Q: Which surface does this antibody Fv cover on its target, a helix-turn-helix protein from Acidaminococcaceae?

Target: MTKINMKTLTIKQEDRNPNSTESIAYRLNYIIRKRRYTAKEVASLTEDKTRGLKPISPATISLYINGKSAPNHSYTRRLARVLNVDPSWLSCDLPFDWINKPKQTPEVTELIEIYGRLNVKMQKNIMETARIAIAAMQNETNDKKNTDR

Starting Fv: VH: DVQLQESGPSLVKPSQTLSLTCSVTGDSISLGAWSWIRKFPGNRLEYMGYVNPNGITNYNPSLKSRISITRDTSKNQYYLDLNSVTTEDTATYYCANEDLIYWGQGTLVTVSA VL: DIVLTQSPATLSVTPGNSVSLSCRASQSIGYELHWYQQKSHESPRLLIKYTSQRTSGIPSRFRGRGRGTRFRLSINSVETEDFGMYFCQQDFSLLLTFGGGTKLEIK

Structure prediction before any mutation:
């Protein structure tokens, strides 16, 4: 993302979906529509009289979807609860594809079996390697989505 | 894996209510939206409506007040009722998940005197 | 309601030839247009989501293009397994609609 030159931005389907899948604005609009809600329904569902929480207004949700404003951590958690998603997914701390639970393939089943056979030291090594790998993948994915402006 | 299966009668008389059940395994119906779609003879698809995670429904206006979609989250099932059917309601009925990736096999319902 | 008009209603093609299917929306729907294949006695299968994104397992001979009100599905070098019905579908509105379908049949 360099300086924006709005005059030269030619909208291409994947390059110019109005917001990236790595933005709260995109993910919020996506999940509201996927769950078949209106913004008004979501707004009313954020009310929690037990905790004294007033609803997030439909106008505020519209600002979030349009990228004109972003929810703070508290609002993000309230919206995520209403929409039945992980708050970390909504805040883009998880990859977009993680909204769905991964299926257990034969390879995943084998990995679980192998892990169970390892001693504690090797289990820790495997977990550290996996954490490094997933972080590297997330950085690589973000770089590809941000390239070529 | 998410699996959906329609069940119910294959023959319904005109003026009666068509009632179908969708049984879902591999996902909780309380966490997403769930749809009914039908395919007429002649291969036209019609989106009938949905029930969202909060239990709120929205229906195709062409079905007006004849349609009802309900659910029982404890059985992980959701239902279609279509009132006052005519022979024009003869179709294959499908249930589907919220992004229409997983569909049931479909059940042919014939409305005939 | 957003009306989706598909054309042609029927395409007869010899395997190996390429075809293009059209879908027109009654109002702009951005990129919110999806393509389904339905073979005889099967449930619809999602091919292309968001105009051009092939779903997992869909061969690269299927390509989608378009924006706004005009969309196309192209199939390069049609194979015998490709014959069947093709539907476009929009989810720009809360109530989804489908196009009338295009039947792809062997000539």
């Amino acid at each position: 993302m360099t300086k924006i030159n709005m005059k030269t931005l030619t909208i291409k389907q994947e390059d110019r979906n109005p917001n990236s899948t790595e933005s709260i604005a995109y993910r919020l609009n996506y999940i509201i529509r996927k769950r078949r809600y209106t913004a008004k329904e979501v707004a009313s569902l954020t009310e929690d009289k037990t905790r004294g929480l007033k609803p997030i207004s439909p106008a505020t949700i519209s600002l979030y979807i349009n990228g004109k404003s972003a929810p703070n951590h508290s609002y993000t958690r309230r919206l995520a609860r209403v929409l039945n998603v992980d708050p970390s997914w909504l805040s883009c701390d998880l990859p977009f594809d993680w909204i769905n639970k991964p299926k257990q393939t034969p390879e995943v089943t084998e990995l679980i079996e192998i892990y169970g056979r390892l001693n504690v030291k090797m289990q820790k090594n495997i977990m550290e390697t996996a954490r490094i790998a997933i972080a590297a993948m997330q950085n690589e994915t973000n770089d590809k989505k941000n390239t070529d402006r | 894996d998410v699996q959906l299966q329609e069940s119910g009668p294959s023959l319904v008389k005109p003026s009666q209510t068509l009632s179908l059940t969708c049984s879902v395994t591999g996902d909780s119906i309380s966490l997403g939206a769930w749809s009914w779609i039908r395919k007429f003879p002649g291969n036209r698809l019609e989106y009938m409506g949905y029930v969202n995670p909060n239990g709120i429904t929205n229906y195709n206006p062409s079905l007006k007040s004849r349609i009802s979609i309900t659910r029982d989250t404890s059985k992980n099932q959701y239902y279609l009722d279509l009132n006052s059917v005519t022979t024009e309601d003869t179709a294959t009925y499908y249930c589907a998940n919220e992004d229409l990736i997983y569909w049931g096999q479909g059940t042919l319902v014939t409305v005939s005197a | 309601d957003i009306v989706l008009t598909q054309s042609p209603a029927t395409l007869s093609v010899t395997p190996g030839n390429s075809v293009s299917l059209s879908c027109r929306a009654s109002q702009s729907i951005g990129y919110e247009l999806h393509w389904y294949q339905q073979k005889s006695h099967e449930s619809p299968r999602l091919l292309i989501k968001y105009t051009s994104q092939r779903t997992s397992g869909i061969p690269s001979r299927f390509r989608g293009r378009g924006r706004g009100t005009r969309f196309r599905l192209s199939i390069n070098s049609v194979e015998t397994e490709d014959f069947g019905m093709y539907f476009c579908q929009q989810d720009f509105s809360l109530l989804l609609t489908f196009g009338g379908g295009t039947k792809l049949e062997i000539k």

A: Mainly a basic helix end, R33 to R35, the loop at R36 and Y37, and nearby E41 and L45. Numbering is sequential along each chain, and residues without a heavy-chain or light-chain label are the target's. All structures and outcomes here are predicted, not measured.

Q: Light-chain D91 in CDR-L3 makes a backbone hydrogen bond to R33. How does D91S alter the interaction?

A: The predicted interaction is enhanced, making this design the current lead. The bond persists and the pose shifts, so the contacts don't explain the gain.

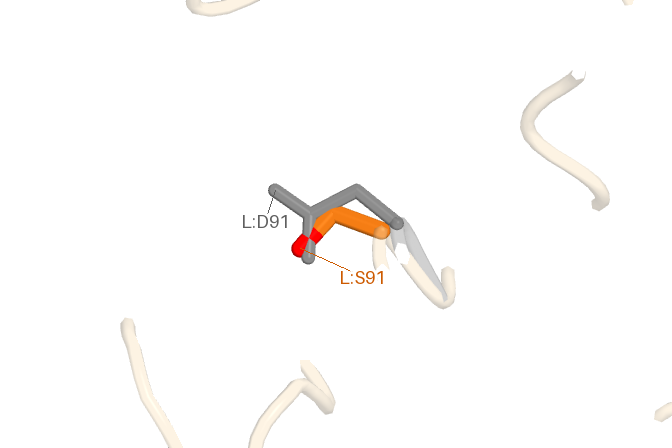
Light-chain D91S, with the old binder overlaid on the new pose; in close-ups, old side chains are gray, new ones orange and any target residues blue. Throughout, dashed lines are the polar contacts of just the one model drawn; some don't hold up in repeat predictions, and the text doesn't count them.

Q: Heavy-chain N54 touches L45, and light-chain F92 makes a backbone hydrogen bond to R33. Does pairing N54H with F92R sacrifice binding strength?

A: No, predicted strength improves greatly, and both are kept. The histidine hydrogen-bonds to Y37 and rests against Y37 and L45, while the arginine sits near like-charged R33. Histidine seems the likelier contributor, but neither substitution is isolated.

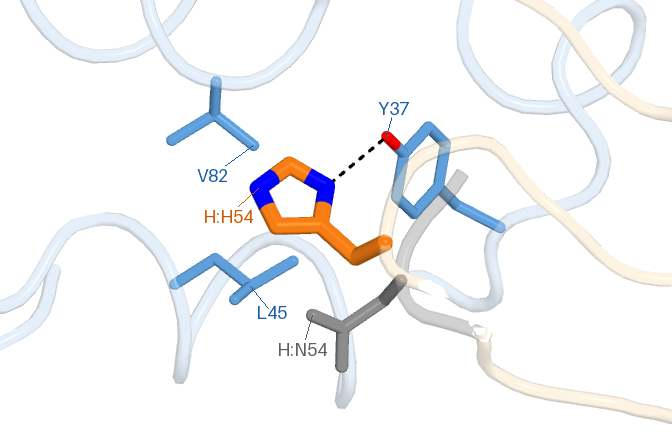
Heavy-chain N54H with target Y37, L45 and V82.

Q: Heavy-chain Y50 lies against R36. Is binding better or worse with Y50E plus heavy-chain H54V, replacing that histidine?

A: Far worse, as modelled. No reliable pose emerges, so the cause is unclear.

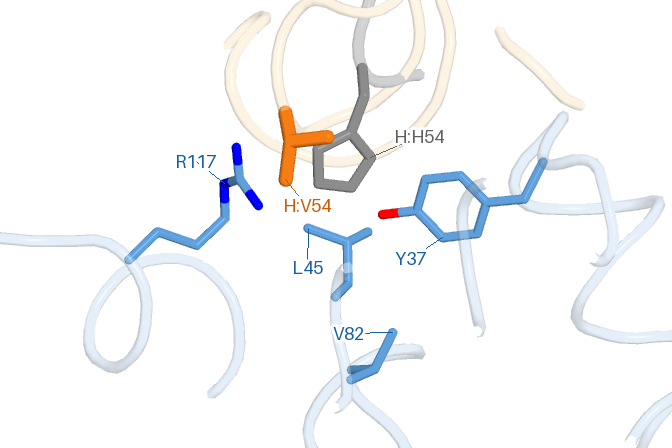
Heavy-chain H54V with target Y37, L45, V82 and R117.

Q: Heavy-chain N52 contacts R36 and Y37, hydrogen-bonding to E41 and the R36 backbone. Does N52I hold the target more firmly?

A: No, far less firmly in the prediction, with no dependable pose. Isoleucine's side chain cannot form those bonds, which probably matters.

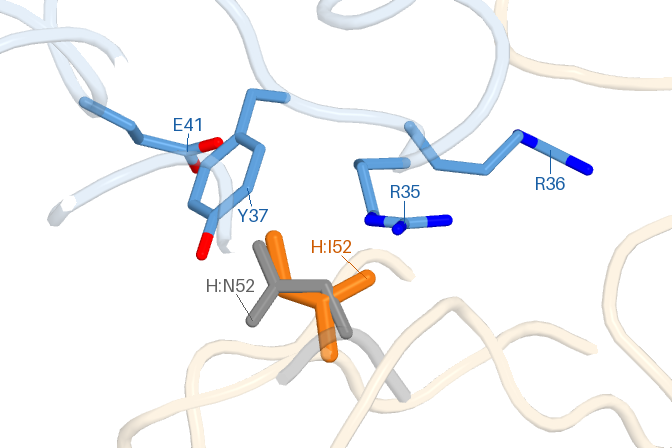
Heavy-chain N52I with target R35, R36, Y37 and E41.

Q: Heavy-chain P53 sits against R35 and Y37. What does P53L do?

A: It diminishes the computed interaction. Leucine keeps both contacts, but among other changes, heavy-chain N52 loses its bond to E41. Proline may hold CDR-H2 in shape.

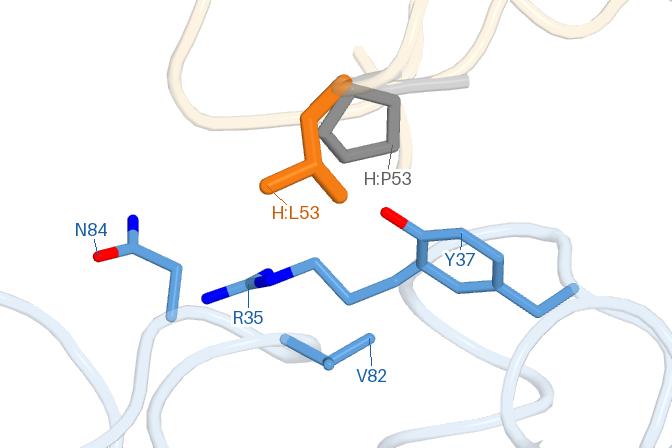
Heavy-chain P53L with target R35, Y37, V82 and N84.

Q: Heavy-chain G32 in CDR-H1 has no consistent target contact. Does G32Y cost binding strength?

A: No, predicted strength improves, and this becomes the current lead. The tyrosine and heavy-chain E98 both gain packing against R35, suggesting a snugger fit around that arginine.

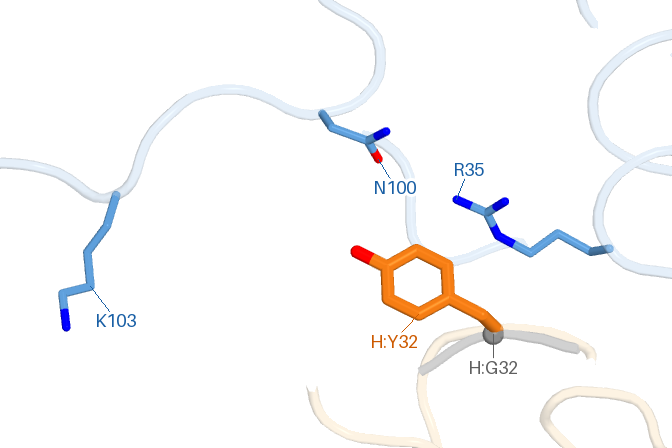
Heavy-chain G32Y with target R35, N100 and K103.

Q: Light-chain E32 forms a salt bridge with R33, and light-chain L94 touches R33 and R36 through T38. Are E32Y and L94N together better or worse?

A: Neither; modelled binding looks about equal, so the current lead stays. Tyrosine lies against R33 and hydrogen-bonds to N29, while asparagine touches R36 and bonds to the Y37 backbone. These may offset the lost salt bridge and packing.

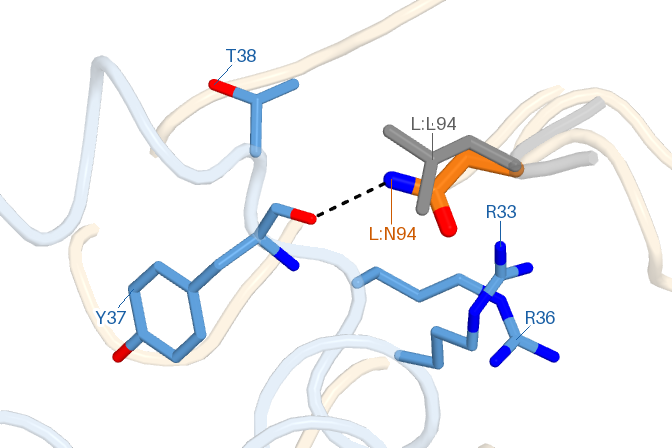
Light-chain L94N with target R33, R36, Y37 and T38.

Q: Heavy-chain H54 touches L45 and hydrogen-bonds to Y37. Is the target bound more firmly with H54M?

A: No, less firmly, by prediction. Methionine reaches Y37, E41 and L45 in a shifted pose but lacks the hydrogen bond, so packing alone seems a poor replacement.

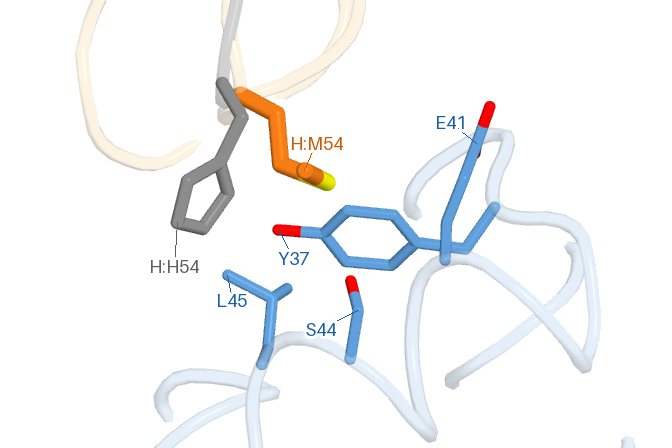
Heavy-chain H54M with target Y37, E41, S44 and L45, the old binder overlaid on the new pose.

Q: Heavy-chain L31 grazes R35 and N84. How does L31F change the interaction?

A: The predicted interaction is essentially unaltered, and the substitution is dropped. Phenylalanine also just brushes them, probably too lightly to matter.

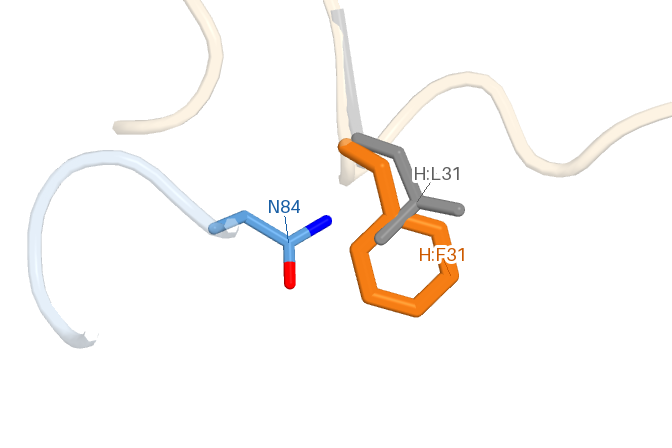
Heavy-chain L31F with target N84.

Q: In CDR-H3, heavy-chain E98 forms salt bridges with K34 and R35 and a backbone hydrogen bond to R36, while heavy-chain D99 pairs with K34. Do E98D and D99Y together sacrifice strength?

A: Yes, predicted strength falls sharply. The pose shifts, the shorter acid pairs with R36 instead, and tyrosine touches K34 and bonds to its backbone. Losing the original salt bridges and some R35 packing is the likely cost, though the two substitutions' effects can't be separated.

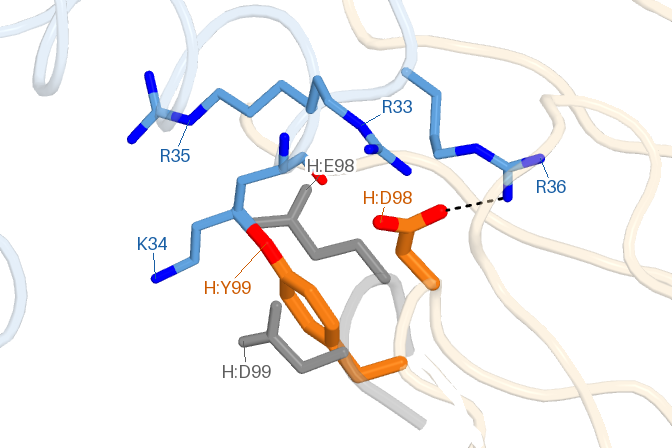
Heavy-chain E98D and D99Y with target R33 through R36.

Q: Back at heavy-chain Y50, against R36, is Y50S better or worse?

A: Neither; computed binding is similar, and tyrosine stays. Serine, heavy-chain Y47 and light-chain L94 gain hydrogen bonds to R36, while heavy-chain E98 loses its own. New polar contacts may compensate for the missing ring.

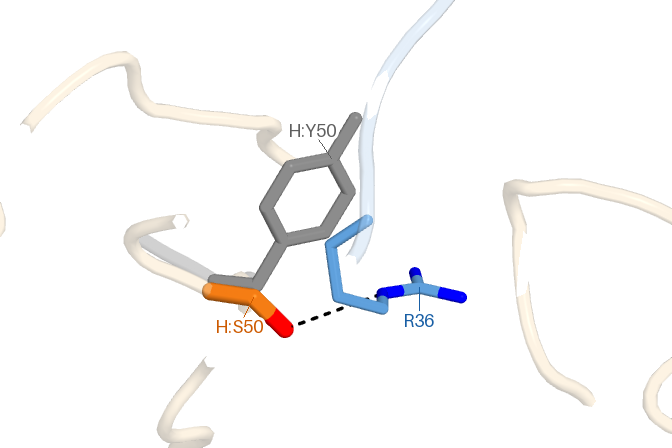
Heavy-chain Y50S with target R36.

Q: Light-chain L96 also touches R36. Does L96I give a firmer hold?

A: No, the expected hold is about as firm, and leucine stays. Isoleucine has no lasting target contact, suggesting this position contributes little.

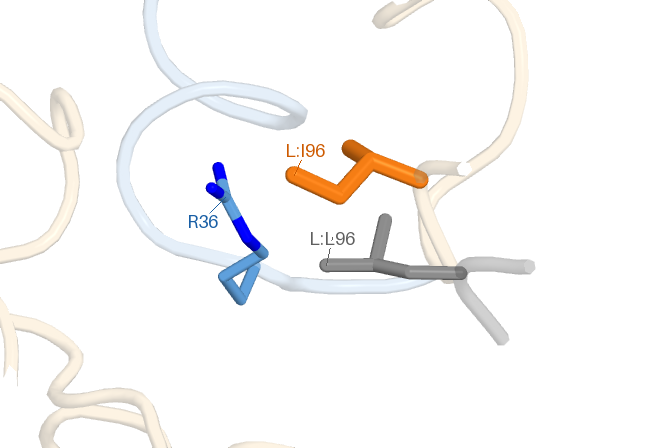
Light-chain L96I with target R36.

Q: Heavy-chain A33 nestles against R35 and R36. How does A33L affect the interaction?

A: The modelled interaction is greatly diminished. Leucine touches both, but the pose shifts, parting heavy-chain Y32 from R35 and heavy-chain N52 from R36. There is probably too little room for it.

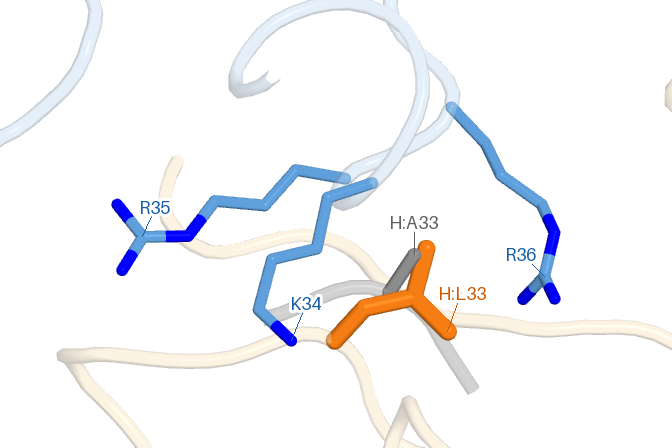
Heavy-chain A33L with target K34, R35 and R36.

Q: Heavy-chain Y50 meets R36, and light-chain L94 spans R33 and R36 through T38. Does combining Y50W and L94Y give up strength?

A: Yes, a great deal of predicted strength. Tryptophan still meets R36, but the new tyrosine only skims Y37 and T38, and heavy-chain N52 loses contact with Y37. Either larger ring might crowd the target's loop.

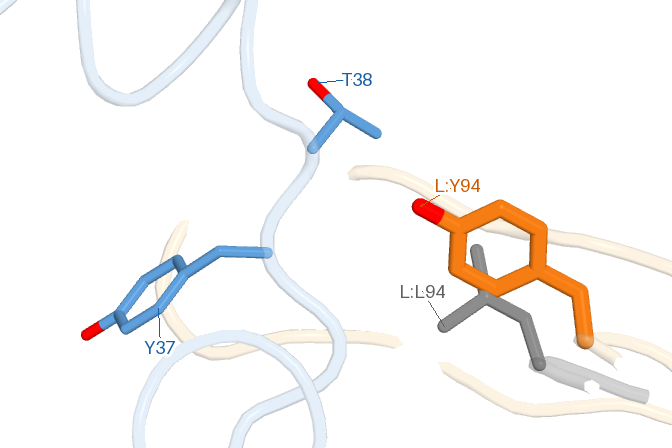
Light-chain L94Y with target Y37 and T38, the old binder overlaid on the new pose.

Q: Light-chain S91 has a backbone hydrogen bond to R33. Is S91G better or worse?

A: Neither; predicted binding looks about equal, so serine stays. Glycine makes no stable contact, so the earlier gain here may owe more to removing aspartate than to adding serine.

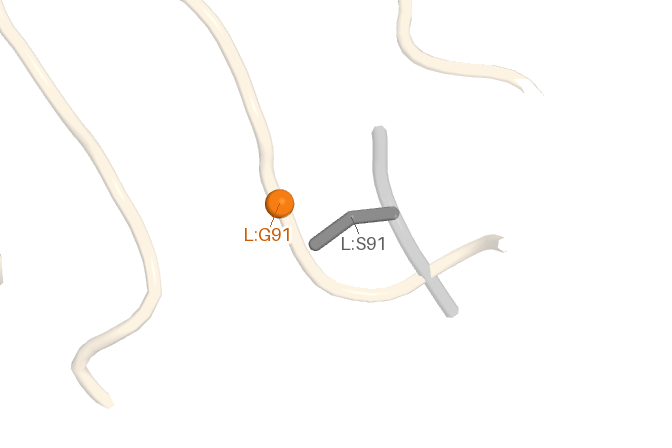
The light-chain S91G substitution.

Q: Which design comes out best overall?

A: The one with heavy-chain G32Y and N54H plus light-chain D91S and F92R. It is predicted to bind far better than the starting Fv, with a confidently modelled interface.

Its sequence: VH: DVQLQESGPSLVKPSQTLSLTCSVTGDSISLYAWSWIRKFPGNRLEYMGYVNPHGITNYNPSLKSRISITRDTSKNQYYLDLNSVTTEDTATYYCANEDLIYWGQGTLVTVSA VL: DIVLTQSPATLSVTPGNSVSLSCRASQSIGYELHWYQQKSHESPRLLIKYTSQRTSGIPSRFRGRGRGTRFRLSINSVETEDFGMYFCQQSRSLLLTFGGGTKLEIK

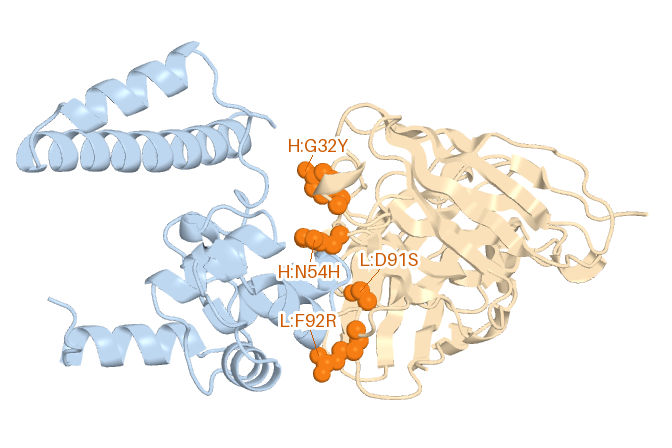
The final complex, with the target pale blue, the binder pale orange and changed side chains as orange spheres.

Q: What does this target want from a binder?

A: The predictions favor acids at heavy-chain 98 and 99 facing K34 and R35, a tyrosine at heavy-chain 32 against R35, and a small residue at heavy-chain 33. Around R36 and Y37, they favor hydrogen bonds from heavy-chain N52 and H54, with proline between them. At light-chain 91, serine or glycine is preferred to aspartate.

Heavy-chain 31 and light-chain 96 tolerate another hydrophobic residue, and heavy-chain 50 tolerates serine. The predictions disfavor bulk at heavy-chain 33 and aliphatic replacements at heavy-chain 52 to 54. From paired substitutions only, they also argue against altering both CDR-H3 acids, or enlarging heavy-chain 50 and light-chain 94 together.